# Editing a minibinder against an Achromobacter pentapeptide repeat protein

The binder covered a patch of loops on a pentapeptide repeat-containing protein from Achromobacter. This surface mixed positively charged side chains, mostly arginines, with asparagines and nonpolar residues. The binder, a 65-residue helical minibinder, faced it with its first two helices.

Target sequence, possibly one domain of the protein: MIVLIYQTGETLKLDLDTMVGANFEGENLHRIIFDGKVLHDCNFSNSLLRNATFIGADLSRAKFRFAKLINAYFRCATLKDCDLQGAVLVGADLTSADLTGANLSNVDVRFCSFKGAIIKRANMDVVNAKSADWDGAIYDAGTIWPVDFDPGAFGLVSE

Starting binder: MSKTFETSDDIAEALEKKIGPEADEKLIAAFEPAHEKLKNGEVSDKNLEKAIFQEFYDKYKKYLE

All structures and binding outcomes here were computed from models, not measured. Each design was built on and compared with the baseline, the best design up to that point. Edits always refer to binder residues.

## Design 1: L27A and F31A

Both edits shortened side chains on helix 2. L27 had rested against target I70, and F31 against target N71, V90, G91 and F111.

Computed against the baseline, the pair was negative for binding and was dropped. The model could not place this variant reliably. Two alanines probably left too little side chain to cover the target's nonpolar patch.

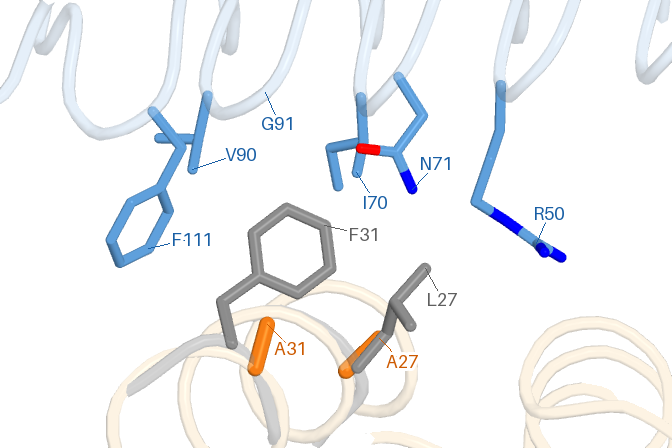
F31A and L27A near target I70, N71, V90, G91 and F111, with old side chains in gray, new ones in orange and target residues in blue. In every panel, a dashed line is a polar contact in that particular model; the text goes by what most predictions agree on, which may be fewer bonds.

## Design 2: D9E and I28D

D9, on helix 1, had formed salt bridges with target R31 and R50 and touched N51. I28, on helix 2, had lain against target I70 and V90.

The prediction marked this as a far worse binder, and the baseline stayed. No dependable pose emerged. Burying a carboxylate against nonpolar residues is costly, which made I28D a plausible cause, though the longer acid at position 9 may also have fitted poorly.

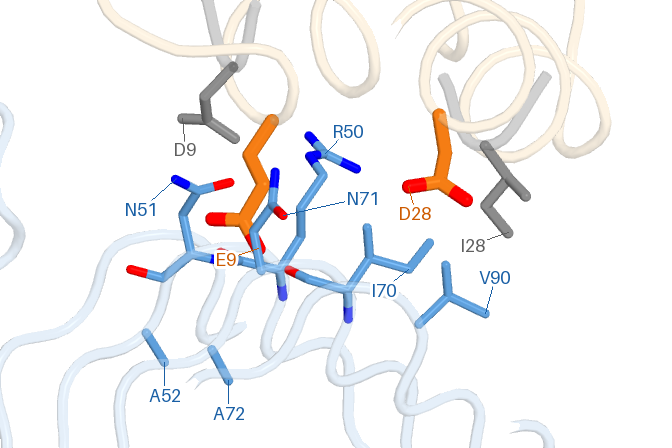
D9E and I28D laid onto the earlier design's pose, near target R50, N51, I70, N71 and V90.

## Design 3: D10N and F31L

D10, on helix 1, had made a salt bridge with target R31. F31 had spanned target N71, V90, G91 and F111.

The edits were predicted to leave the binder holding about as tightly, and were not kept. N10 hydrogen-bonded to target R31, L31 retained only F111, and binder D24 gained a salt bridge with target K68. Neither the charge at position 10 nor the ring at 31 seemed essential here, although gains and losses may have cancelled.

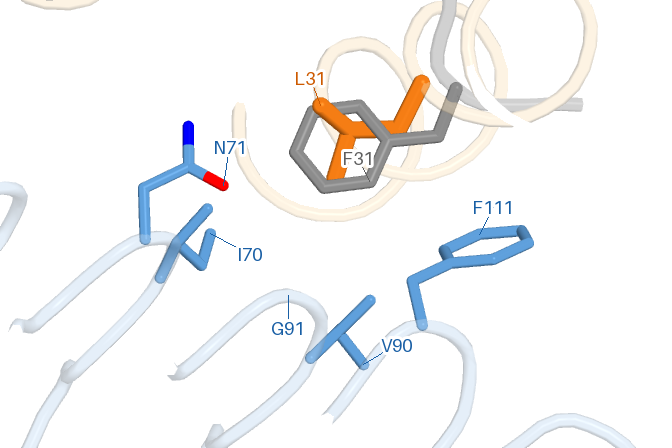
F31L beside target I70, N71, V90, G91 and F111.

## Design 4: F31M and F56M

Two phenylalanines became methionines. F31 had covered target N71, V90, G91 and F111, while F56, on helix 3, had no lasting target contact.

The computed outcome was positive for binding, and this design became the baseline. M31 touched target N71, V90 and F111, and M56 stayed off the interface. A flexible methionine may have followed the patch better than a rigid ring, but an internal effect of F56M could not be excluded.

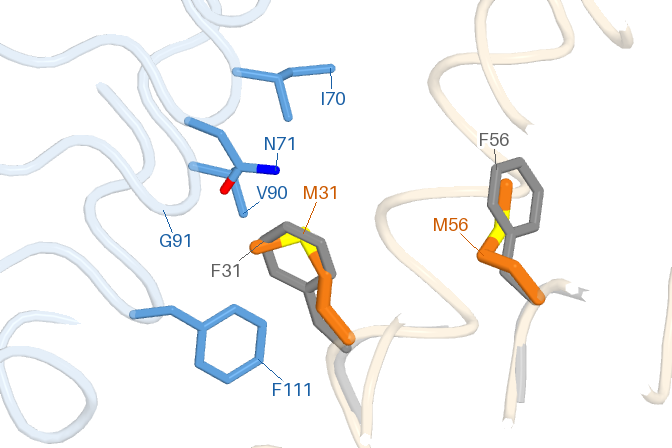
The F31M and F56M design, with target I70, N71, V90, G91 and F111.

## Design 5: D9Q and E13T

Both edits removed acids from helix 1. D9 had paired with target R31 and R50, made a backbone hydrogen bond to R31 and touched N51. E13 had also paired with target R50.

This was modelled as a worse binder and set aside. Q9 touched the same target residues and hydrogen-bonded to R50, but formed no salt bridges. T13 only grazed R31 and R50. Losing negative charge beside these arginines was the likely cost.

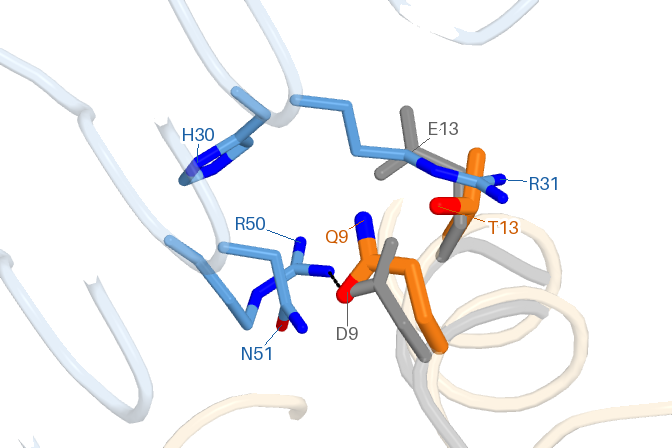
D9Q and E13T with target H30, R31, R50 and N51.

## Design 6: D9S and E32W

D9 had bridged target R31 and R50 beside N51. E32, on helix 2, had formed a salt bridge with target R110 and leaned on F111.

Binding was predicted to be less tight, so neither edit was retained. S9 only brushed target R31 and N51, while W32 lay against R110 and F111. Binder E13 switched its salt bridge from target R50 to R31. The tryptophan's bulk apparently did not make up for the lost polar interactions.

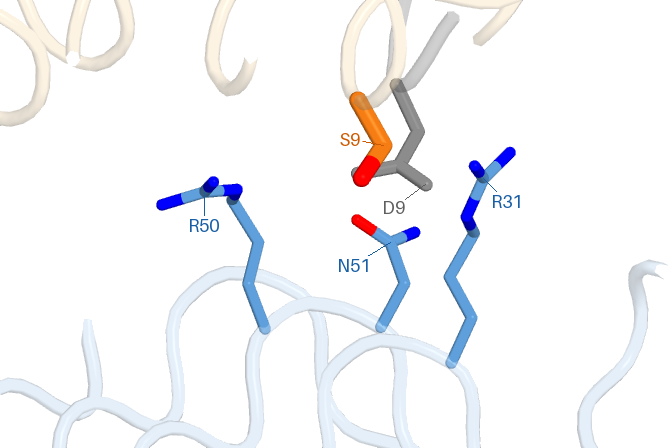
D9S near target R31, R50 and N51.

## Design 7: L27N and I28E

These edits made adjacent helix 2 residues polar. L27 had contacted target I70, and I28 had contacted both I70 and V90.

Against the baseline, the computed effect on binding was strongly negative, and the pair was discarded. The binder's placement became uncertain. As in design 2, an acid at position 28 probably suited its nonpolar neighbours poorly, though L27N may have contributed.

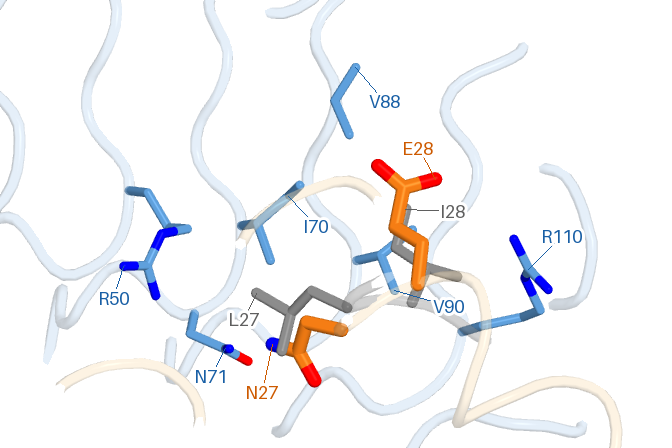
I28E and L27N near target R50, I70, N71, V88, V90 and R110.

## Design 8: T4K and E13S

T4 sat in the loop before helix 1, without persistent target contact. E13 had formed a salt bridge with target R50.

The model predicted a better binder, and both edits entered the baseline. K4 remained off the target, and S13 hydrogen-bonded to R50. Binder D9 gained a hydrogen bond and close contact with target H30 while packing less against R31, and M31 lost target N71. The smaller serine may have let helix 1 settle differently, but its effect was not separated from that of T4K.

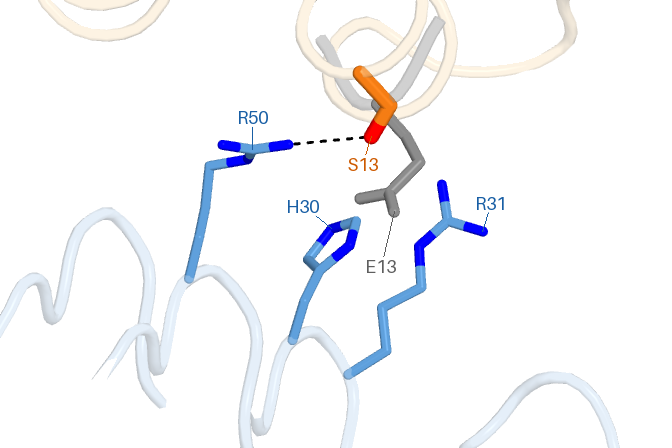
E13S with target H30, R31 and R50.

## Design 9: D24F and H35V

The edits lay toward opposite ends of helix 2. D24 had made salt bridges with target R50 and K68 and touched I70. H35 had rested on target F111.

The binder was predicted to hold much less tightly, and the baseline was unchanged. No reliable complex was found. Phenylalanine probably put uncharged bulk where two basic residues had shared an acid, and valine may have been too short to reach F111.

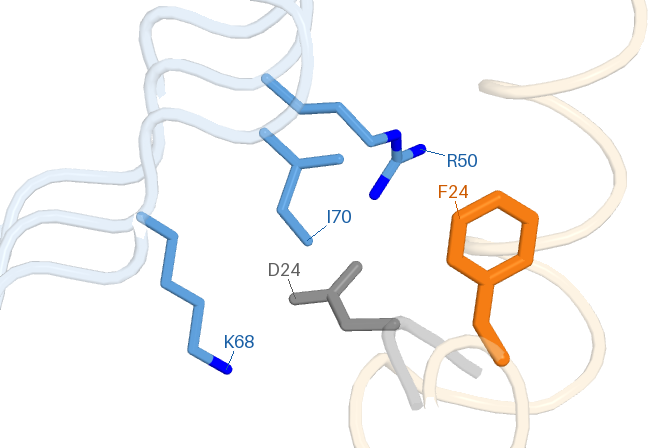
D24F laid onto the earlier design's pose, with target R50, K68 and I70.

## Design 10: D10W and D24Y

Two aspartates became aromatic. D10 had paired with target R31, and D24 with target R50 and K68, next to I70.

The computed result was strongly negative for binding, so the edits were dropped. The model again found no trustworthy placement. Large rings may have crowded these sites while removing the charge that complemented them.

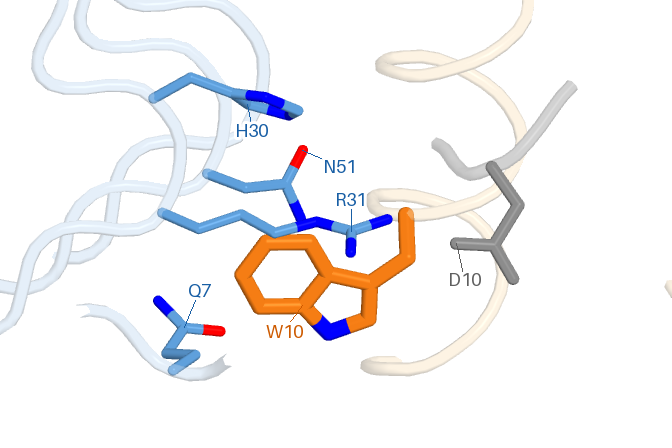
D10W laid onto the earlier design's pose, near target Q7, H30, R31 and N51.

## Design 11: I11F and F53L

I11, on helix 1, and F53, on helix 3, had made no sustained contact with the target.

This pair was modelled as a better binder and became the baseline. Neither F11 nor L53 engaged the target, so contacts did not explain the gain. Altered packing within the binder was one possibility.

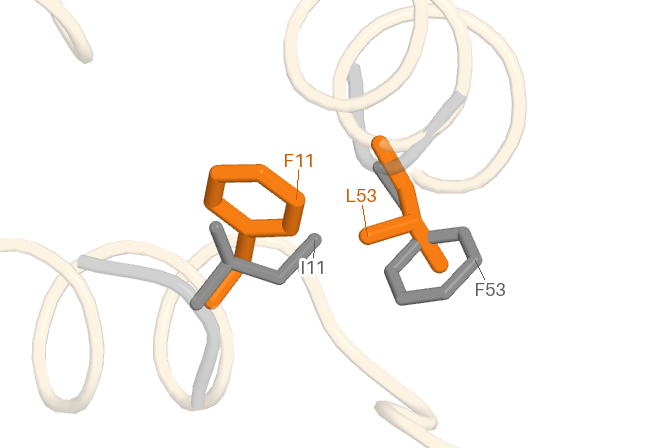
I11F and F53L, with no target residue close enough to be drawn.

## Design 12: D10E and L27A

D10 had held its salt bridge with target R31. L27 by now made only glancing contact with target R50, I70 and N71.

Predicted binding was much weaker, and the design was not kept. E10 only skimmed target R31, A27 lost touch with the target, and binder D9 lost target H30. Glutamate preserved the charge, but its extra length may have misplaced it. The loss of leucine could also have loosened the fit.

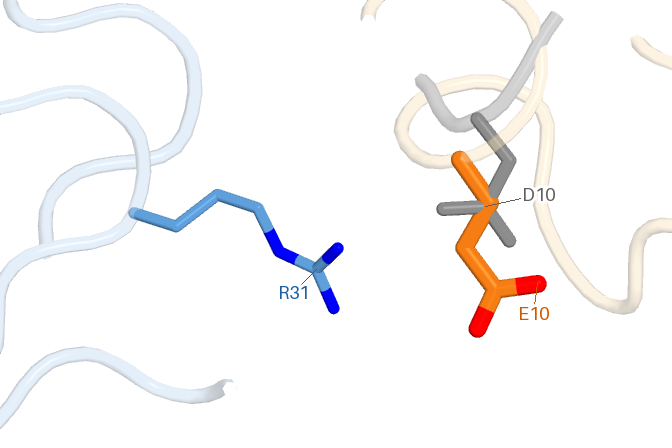
D10E beside target R31.

## Design 13: T7S and E16S

T7, in the loop before helix 1, had lightly touched target R31. E16, on helix 1, had made a salt bridge with target R50.

The computed comparison was essentially flat for binding, and the baseline stayed. S7 still brushed target R31, S16 left the interface, and binder D9 gained a backbone hydrogen bond to R50. The E16 bridge seemed dispensable, perhaps because D9 and D24 already supplied that arginine with acids.

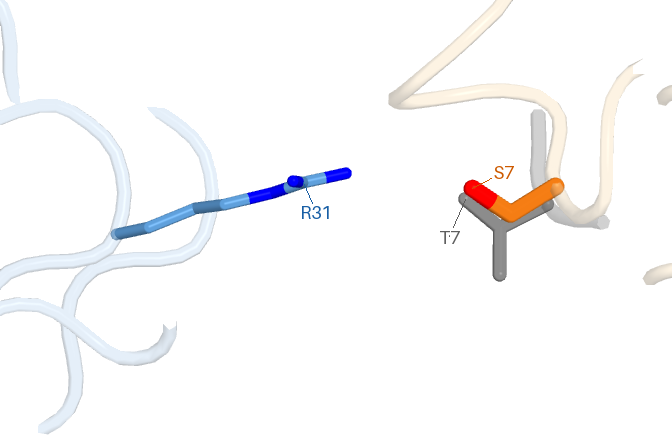
T7S beside target R31.

## Design 14: E32Q and P33A

E32 had paired with target R110 and touched F111. Its helix 2 neighbour P33 had no regular target contact.

The prediction was for a better binder, and both edits were carried forward. Q32 hydrogen-bonded to target R110 and kept F111, while A33 stayed clear of the target. Replacing proline may have steadied the helix while glutamine preserved a polar link, but neither edit was tested alone.

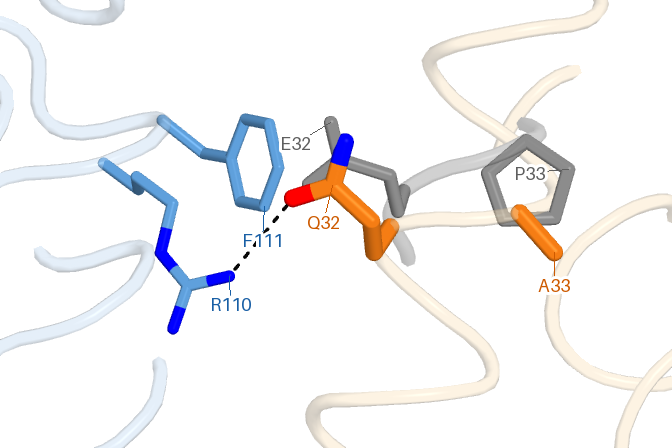
E32Q and P33A with target R110 and F111.

## Design 15: D9N and D10E

D9 had hydrogen-bonded to target H30, touched N51 and bridged R31 and R50. D10 had paired with target R31.

The edits were expected to leave binding far weaker and were rejected. N9 touched target R31 and N51 and hydrogen-bonded to R50, while E10 scarcely reached R31. Binder E16 gained a hydrogen bond to target H30, which apparently could not offset the salt bridges lost at both positions.

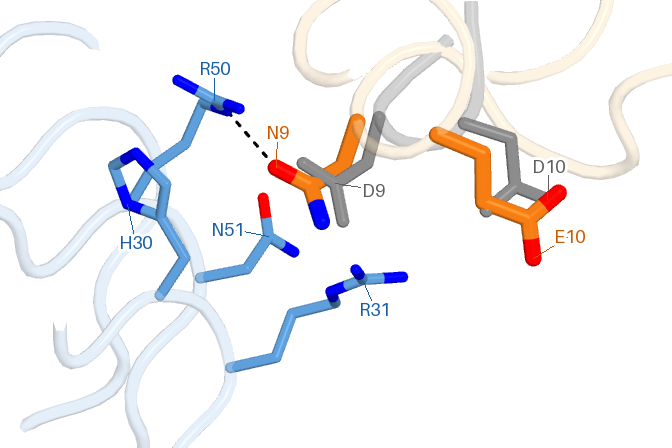
D9N and D10E with target H30, R31, R50 and N51.

## Design 16: D24N and Q32M

D24 had bridged target R50 and K68 beside I70. Q32 had hydrogen-bonded to target R110 and touched F111.

The computed effect was strongly negative for binding, and the baseline held. N24 kept target I70 and hydrogen-bonded to R50 but lost K68. M32 lay against R110 and F111 without a hydrogen bond. Since asparagine nearly matches aspartate in shape, the result suggested a need for charge at position 24, a polar group at 32, or both.

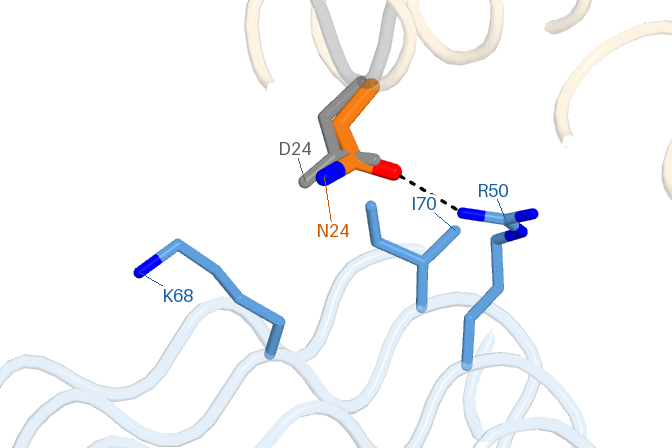
D24N with target R50, K68 and I70.

## Design 17: D10E and H35K

D10 had formed a salt bridge with target R31, and H35 had lain against target F111.

The modelled verdict was a far worse binder, so neither edit was kept. E10 made no lasting contact, K35 still touched target F111, and binder M31 lost target V90. Glutamate again failed to reproduce the aspartate's bridge, and lysine's positive charge may have been unwelcome on this basic surface.

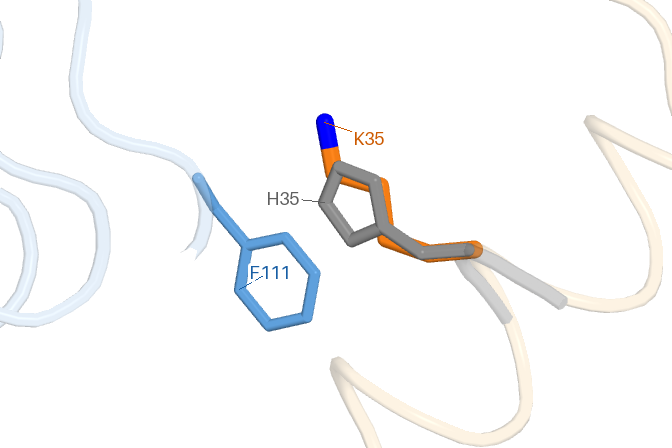
H35K beside target F111.

## Design 18: D9S and D10N

D9 had engaged target H30, R31, R50 and N51, while D10 had shared R31.

The binder was predicted to bind much less tightly, and the pair was dropped. S9 hydrogen-bonded to target N51, N10 did so to R31, and binder A12 gained contact with target R50. D10N had been tolerated in design 3 with D9 intact, which suggested that position 9 mattered more, or that R31 needed at least one acid nearby.

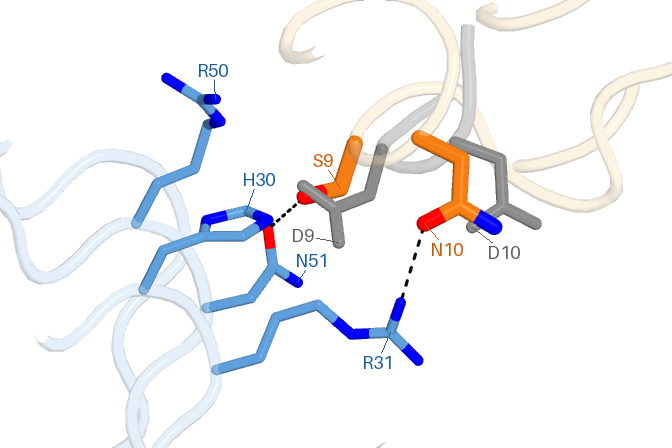
D9S and D10N with target H30, R31, R50 and N51.

## Design 19: D9L and D10L

Both aspartates became leucines. D9 had bridged target R31 and R50 and contacted H30 and N51, and D10 had paired with R31.

The computed outcome was strongly negative for binding, and the baseline remained. The variant could not be positioned with confidence. Leucine side chains offer neither charge nor hydrogen bonds, which probably left the target's polar cluster without partners.

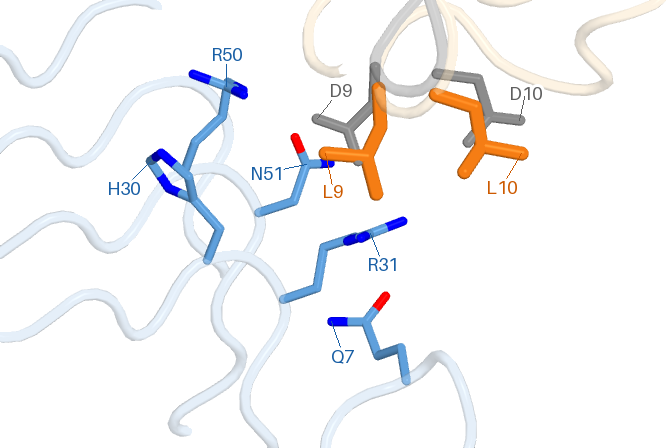
D9L and D10L near target Q7, H30, R31, R50 and N51.

## The best design and what the predictions favored

Design 14 was the best overall, carrying T4K, I11F, E13S, F31M, E32Q, P33A, F53L and F56M. It was predicted to bind far better than the starting design, with a confidently modelled interface.

Final binder: MSKKFETSDDFASALEKKIGPEADEKLIAAMQAAHEKLKNGEVSDKNLEKAILQEMYDKYKKYLE

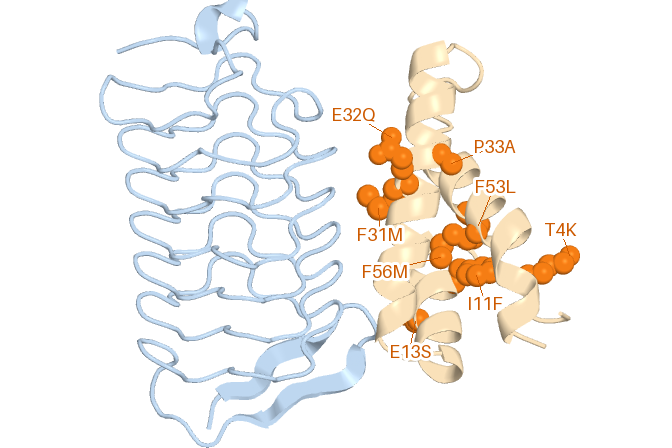
The whole final complex, with the target in pale blue, the binder in pale orange and side chains that differ from the start as orange spheres.

Because edits came in pairs, the lessons for individual positions remained inferences. Several retained edits lay off the interface, so the binder's own packing may have mattered too.

At the target's basic residues, the predictions favored short acids: binder D9 between target R31 and R50, D10 beside R31, and D24 between R50 and K68. Every design that replaced D9 or D24 fared worse. Asparagine was tolerated at position 10 with D9 present, whereas glutamate there never restored the salt bridge. Not every acid was needed, since serine served at position 13 and the E16 bridge appeared optional.

Along the target's nonpolar patch, the predictions favored I28 against target I70 and V90, and a sizeable hydrophobic residue at position 31, methionine in the best design, against V90 and F111. They also supported keeping L27 and H35, with a hydrogen-bonding side chain such as glutamine at position 32 facing target R110. The changes to avoid were bulky or nonpolar replacements for the three aspartates, acids at position 28, and trimming the hydrophobic face of helix 2 to alanine.